The target is a winged helix-turn-helix transcriptional regulator from Alphaproteobacteria.

Target sequence: MKAEDLAAQASQAETMLKALANRSRLMILCDLYRRERSVNELCASLDLSQPTLSQHLARLRADGLVHTRREAQKICYSLAGPNVERMIGLLHDMFCAVECAVPAHHPMEGKLK

Starting minibinder sequence: EEEEEEEEDDFDDDDDDEADAMFAYVVLLRAAREWAKGGSSWGRILFFVALKKALRYLRRISNS

The predicted pose of the binder on its target:
């Protein structure tokens, strides 16, 4: 692996990490893990205003982290490739269960499953 | 004088408060470490970059 290839990959990694280094964008990407979501579904799931969500989605699309697909009268988002999908999958397995699971220090019985 | 990288990583200072940014990079660092354990060269690069970002934030915090 040449130094130039390493630098290019580091730049791509930095772009992805900077896009993910925001709580709202992380939650968006976790919500898109192995699924496709409309803007309305993302707004409802994440309790974000549509303008704020659209701004984050535009950033994510520009960085190549999400794709769009038109579904009739709505636009659906999904993760845009194996690198972001793998990263989000790792976070999902370790941390996005936080959204679905009870706090670690409280009853962790998970009755609501 | 201008030996520092002018980009300054286009930060973070506006988008995130210091605690949120540090939390995000710590979380990302953990995931990148798991990815690197899989043997992927991309995962190792990702881990290195995440570590670099986390250390920059720690330096900023420790200086305040």
């Amino acid at each position: 692996m040449k130094a130039e290839d390493l630098a290019a990959q580091a730049s791509q990694a930095e772009t992805m990490l900077k896009a993910l280094a925001n709580r709202s964008r992380l939650m968006i990407l976790c919500d898109l893990y192995r699924r496709e979501r409309s803007v309305n579904e993302l707004c409802a799931s994440l309790d974000l205003s549509q303008p704020t969500l659209s701004q984050h989605l535009a950033r994510l699309r520009a960085d190549g982290l999400v794709h769009t697909r038109r579904e009739a009268q709505k636009i659906c988002y999904s993760l845009a490739g194996p690198n972001v999908e793998r990263m989000i999958g790792l976070l999902h397995d370790m941390f996005c269960a936080v959204e679905c699971a009870v706090p670690a220090h409280h009853p962790m019985e998970g009755k609501l499953k | 004088e201008e030996e520092e990288e002018e980009e300054e990583d286009d930060f973070d200072d506006d988008d995130d408060d210091e605690a949120d940014a540090m939390f995000a990079y710590v979380v990302l660092l953990r995931a990148a470490r798991e990815w690197a354990k899989g043997g992927s060269s991309w995962g190792r690069i990702l881990f290195f970059v995440a570590l670099k970002k986390a250390l920059r934030y720690l330096r900023r915090i420790s200086n305040s």

Every structure here is computed, and every verdict on binding is a prediction drawn from those models rather than a measurement.

The first round changes the binder's arginine 30 to methionine, and the predicted consequence is greatly weakened binding. Arg30, in the first helix, only grazes the target's Met94 and Phe95, yet with methionine there the binder cannot be placed reliably. Such light contact does not explain the loss, and the starting design remains the current lead.

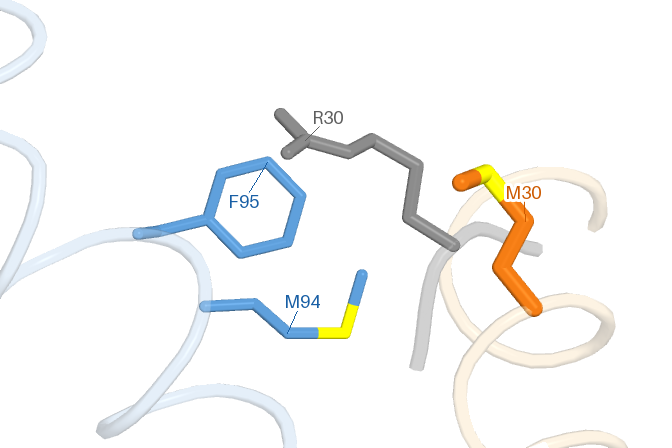
Arginine 30 to methionine beside target Met94 and Phe95, with the old side chain gray, the new one orange and target residues blue. Only one of the repeated predictions is pictured each time, with dashes for its possible hydrogen bonds; the text goes by what most predictions agree on, which may be fewer bonds.

The binder bearing aspartate 9 to lysine and glutamate 34 to threonine is predicted to underperform the current lead. Asp9 lies in a loop without lasting target contact, while Glu34, in the first helix, brushes the target's Leu90 and Met94. The variant's placement is uncertain. Either the charge reversal or the short, branched threonine, which suits helices poorly, could be responsible. Neither is kept.

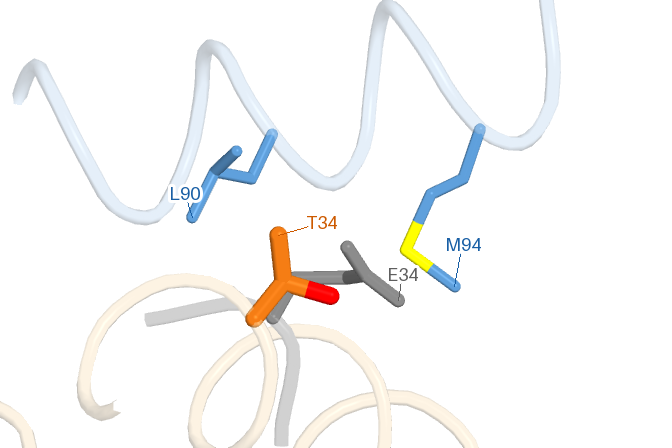
Glutamate 34 to threonine, near target Leu90 and Met94.

With aspartate 15 changed to threonine, the binder is expected to associate more readily, and it becomes the current lead. This loop position skims the target's Asn22 before the change, and both Ala21 and Asn22 after it, while the binder's Leu46 loses contact with target Met87. An uncharged side chain may sit more easily at this edge, though the contacts offer little explanation.

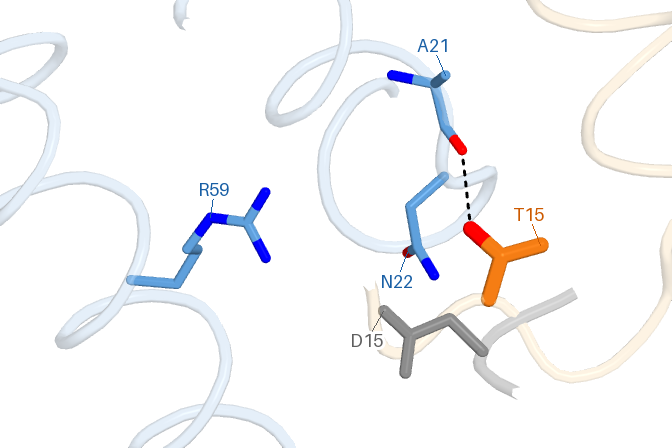
Aspartate 15 to threonine, with target Ala21, Asn22 and Arg59.

The next round changes threonine 15 to asparagine and alanine 31 to leucine. Modelled engagement fades sharply, leaving no dependable arrangement, and both are discarded. The binder's Ala31 rests against the target's Met87 and Leu91, where leucine may lack room. The loss of the newly gained threonine could also contribute.

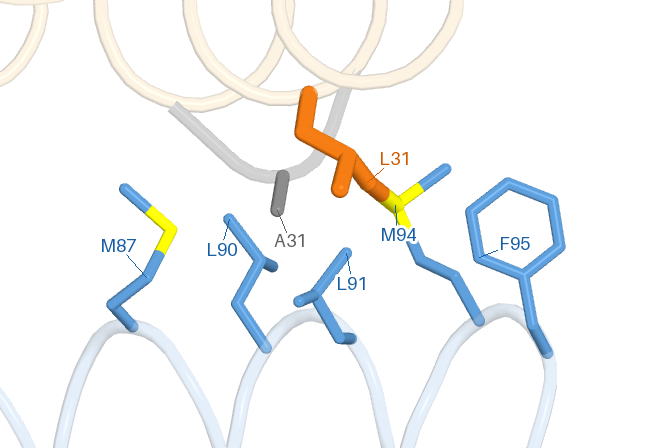
Alanine 31 to leucine, among target Met87, Leu90, Leu91, Met94 and Phe95.

Changing glutamate 8 to leucine, leucine 28 to isoleucine, alanine 32 to isoleucine and alanine 50 to tyrosine greatly weakens predicted binding, and the lead stands. Glu8 has no steady partner, but Leu28 nestles among the target's Leu17, Leu20 and Ala21, and the two alanines lightly meet target Met87 and Leu17, respectively. Altered branching and added bulk may spoil this hydrophobic fit, though no trustworthy complex emerges to show how.

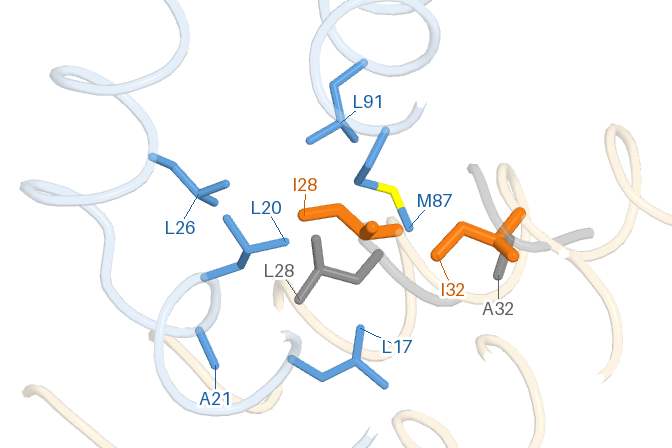
Leucine 28 and alanine 32 to isoleucine, overlaid on the earlier pose near target Leu17, Leu20, Ala21 and Met87.

A binder bearing alanine 24 to leucine, tryptophan 42 to isoleucine, leucine 46 to tyrosine and valine 49 to isoleucine falls far short of the lead in prediction and is dropped. Ala24 meets the target's Ala21. The other three line the binder's second helix, covering the target helix from Gln9 to Leu17, with Trp42 also reaching Asn83. Removing the ring at 42 or forcing one in at 46 might explain why the variant finds no clear seat.

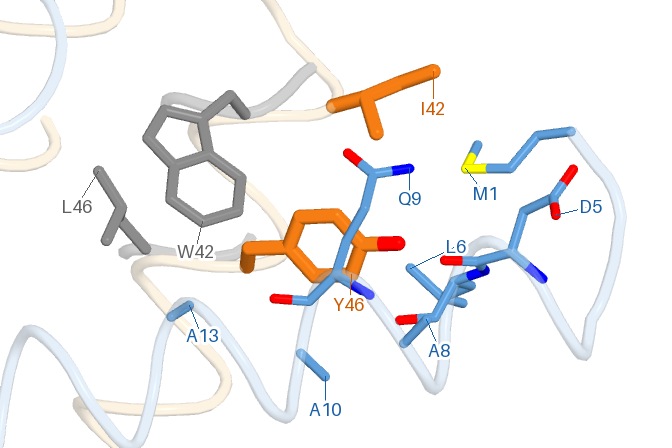
Tryptophan 42 to isoleucine and leucine 46 to tyrosine, overlaid on the earlier pose near target Leu6, Gln9, Ala10 and Ala13.

With glutamate 8 changed to aspartate and arginine 44 to isoleucine, the binder is expected to associate far less readily, and neither change survives. Neither the loop glutamate nor the second-helix arginine holds a steady target contact, so the contacts cannot account for the variant's uncertain placement.

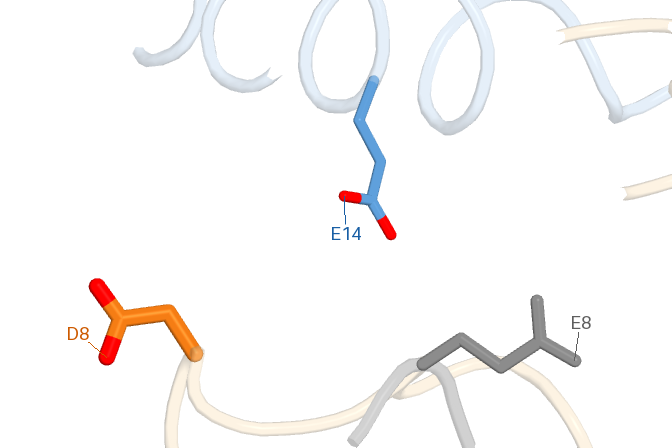
Glutamate 8 to aspartate, overlaid on the earlier pose near target Glu14.

After alanine 31 to glycine and glutamate 34 to methionine, predicted engagement drops steeply, and the lead is unchanged. No reliable complex forms in the model. Glycine removes the methyl group that meets the target's Met87 and Leu91, and it tends to loosen helices. Together with the leucine variant, this suggests a site sized for alanine, although replacing Glu34 beside target Leu90 may share the blame.

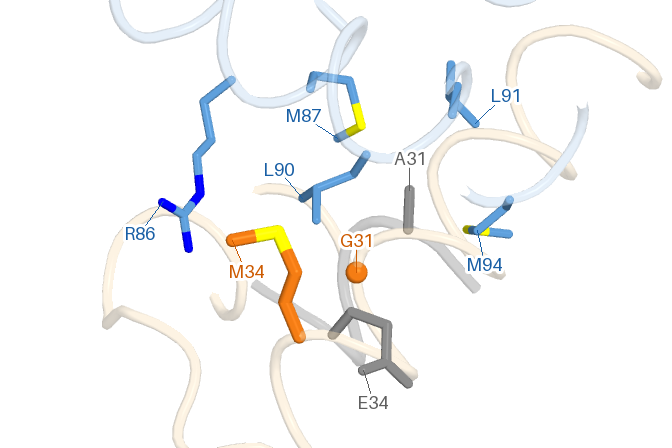
Alanine 31 to glycine and glutamate 34 to methionine, overlaid on the earlier pose near target Met87, Leu90, Leu91 and Met94.

The consequence of aspartate 16 to glutamate and alanine 21 to lysine is stronger predicted binding, and both enter the lead. Neither original residue has a steady partner. Lys21, in the first helix, now donates a hydrogen bond to the backbone of the target's Ala21, despite the nearby positive charge of target Arg25. Glu16 shows no lasting contact here, and the binder's Val49 leaves target Ala13. The new bond is a plausible cause, but the pair is not separated.

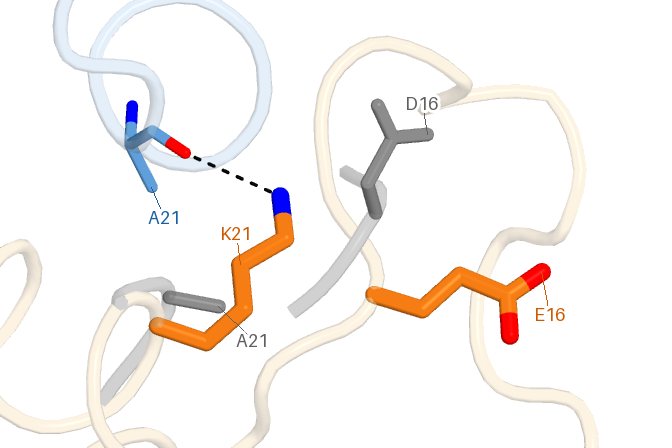
Aspartate 16 to glutamate and alanine 21 to lysine, with the target's Ala21.

The binder bearing leucine 28 to tyrosine, arginine 30 to threonine, tryptophan 35 to valine and leucine 46 to asparagine is predicted to do far worse and is set aside. These positions meet the target around Leu20, Met94, Met87 and Leu17, respectively, and the variant cannot be docked with confidence. Tyrosine may crowd the recess at 28, while asparagine brings a polar group to a greasy surface.

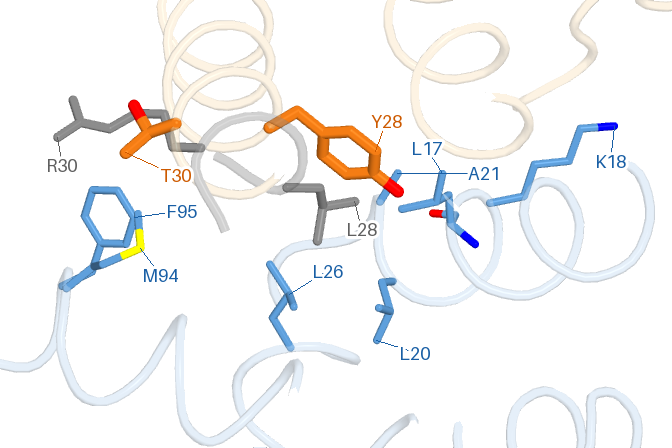
Leucine 28 to tyrosine and arginine 30 to threonine, overlaid on the earlier pose near target Leu17, Leu20, Ala21, Met94 and Phe95.

With alanine 24 to tyrosine, serine 41 to glutamine, tryptophan 42 to phenylalanine and valine 49 to isoleucine, the binder is expected to associate more readily, and it takes the lead. Tyr24 extends beyond the target's Ala21 to Arg23 and Leu26. Gln41 brushes target Leu6 and Gln9, which serine did not. Phe42 keeps the tryptophan's partners and adds target Met16, while Ile49 adds target Ala10 and Ala13 to Glu14 and Leu17. Broader coverage probably helps, and Ile49, also present in an earlier losing set, is evidently tolerated here.

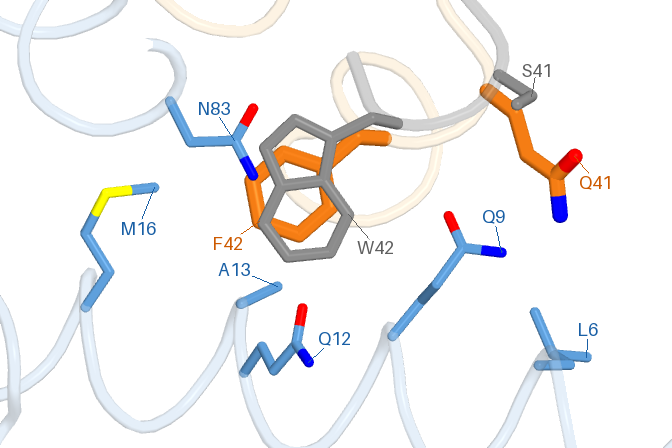
Tryptophan 42 to phenylalanine and serine 41 to glutamine, with target Leu6, Gln9, Gln12, Ala13, Met16 and Asn83.

Next come glutamate 16 to alanine, tyrosine 24 to asparagine, arginine 30 to lysine and alanine 31 to threonine. Modelled engagement fades markedly, with no settled placement, and all are rejected. In the current lead, Glu16 hydrogen-bonds to the target's Asn22 and the backbone of Arg23, which alanine's side chain cannot do. The variant also gives up the tyrosine ring and alters the residues facing target Met94 and Leu91, so several losses may combine.

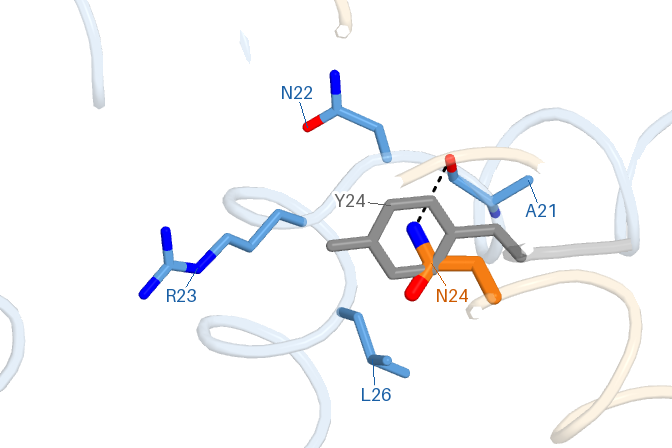
Tyrosine 24 to asparagine, beside target Ala21, Asn22, Arg23 and Leu26.

Changing tyrosine 57 to asparagine weakens predicted binding and is not retained. Neither residue holds a contact with the target, yet the binder's Lys21 loses its hydrogen bond, Val27 leaves target Phe95, and Ile49 leaves target Ala13. The tyrosine, in the second helix, may support the interface indirectly by steadying the binder's fold.

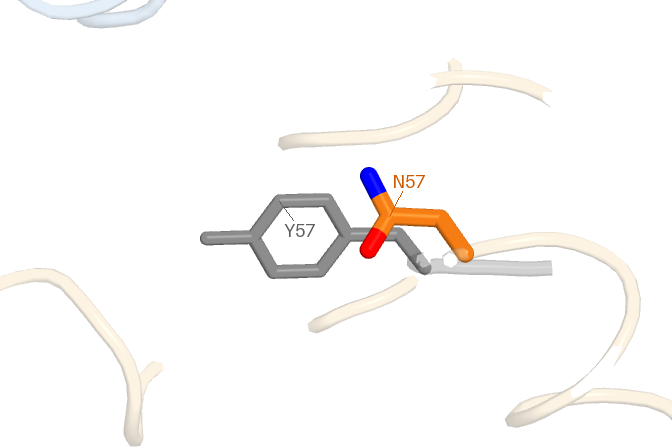
Tyrosine 57 to asparagine, with no target residue close enough to be drawn.

The binder bearing valine 27 to methionine, tryptophan 35 to methionine and leucine 46 to alanine is predicted to outperform the current lead and replaces it. Met27 reaches the target's Leu91 as well as Phe95. Met35 keeps target Arg86 and Met87 but gives up Asn83 and Leu90, the latter now covered by the binder's Glu34. Ala46 only skims target Ala13, Leu17 and Met87, and a few other contacts lapse. Flexible methionines and less bulk may let the helices settle better, though no single change can be credited.

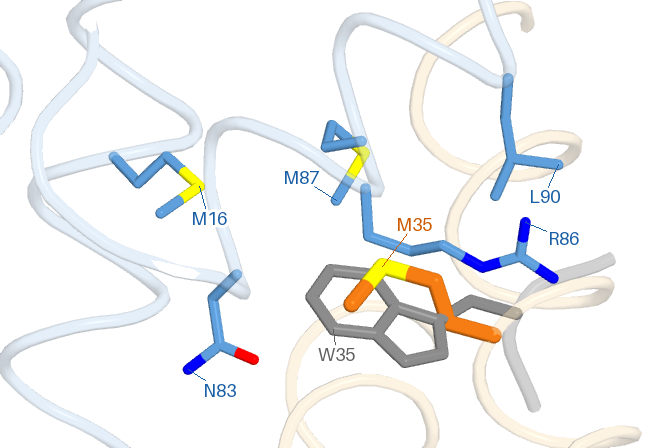
Tryptophan 35 to methionine, with target Met16, Asn83, Arg86, Met87 and Leu90.

With arginine 30 to methionine and glutamate 34 to arginine, the binder is expected to associate about as readily as the lead, which stays. Met30 preserves the contact with the target's Met94, and Arg34 lies along both Leu90 and Met94, where glutamate met only Leu90. Methionine 30, so costly in the first round, is tolerated in this setting, perhaps because of the remodelled interface or the neighbouring arginine.

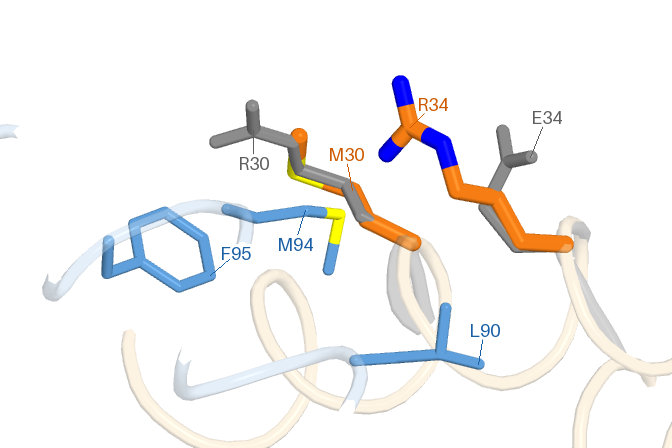
Glutamate 34 to arginine and arginine 30 to methionine, with target Leu90, Met94 and Phe95.

When arginine 30 to methionine is paired with lysine 53 to methionine, predicted engagement falls sharply, and both are discarded. Met30 touches the target's Met94 and Phe95. Met53, in the second helix, lies against target Leu17 and Lys18 and escapes repulsion from that lysine, but forfeits the salt bridge to target Glu14. The lost bridge is a likely cause, although Met30, now without Arg34, may also contribute.

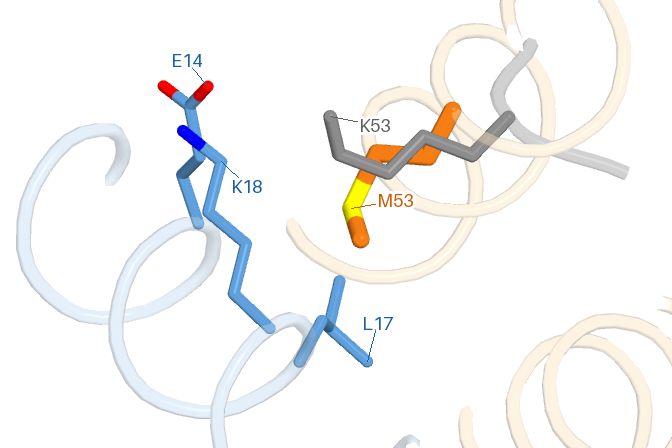
Lysine 53 to methionine, with target Glu14, Leu17 and Lys18.

The best design overall is the lead that gained Met27, Met35 and Ala46 on top of Thr15, Glu16, Lys21, Tyr24, Gln41, Phe42 and Ile49. Its interface is modelled with confidence, and it is predicted to bind far better than the starting design.

Final sequence: EEEEEEEEDDFDDDTEDEADKMFYYVMLLRAAREMAKGGSQFGRIAFFIALKKALRYLRRISNS

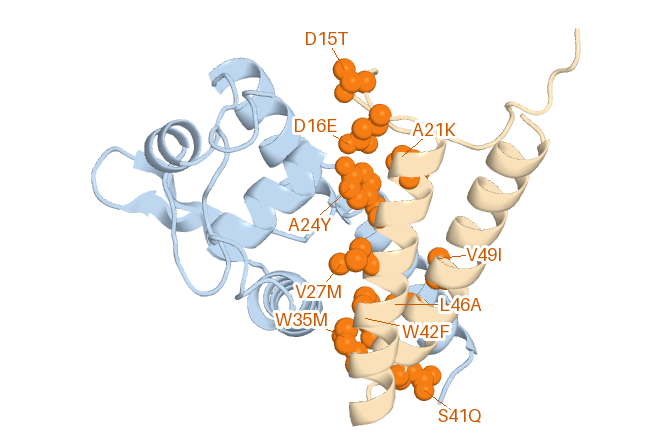
The final complex, with the target pale blue, the binder pale orange and side chains that differ from the start as orange spheres.

The predictions favor two binder helices covering a largely hydrophobic target surface. On the first, they favor Tyr24 and Tyr25 around the target's Ala21, Leu28 against Leu17, Leu20 and Met87, a small alanine at 31 against Leu91, and flexible methionines at 27 and 35 reaching Phe95 and Met87. On the second, they favor an aromatic ring at 42 near target Met16, aliphatic Ile45 and Ile49 along the stretch from Leu6 to Leu17, and little bulk at 46.

At the rim, the favored designs keep the binder's Thr15, use Glu16 and Lys21 for hydrogen bonds to the target backbone, and pair Lys53 with target Glu14. The predictions caution against reshaping positions 28 and 31, removing that salt bridge, or treating Arg30 and Tyr57 as dispensable because they touch little or nothing. Most of these preferences come from changes made together, so they describe favored combinations more firmly than individual residues.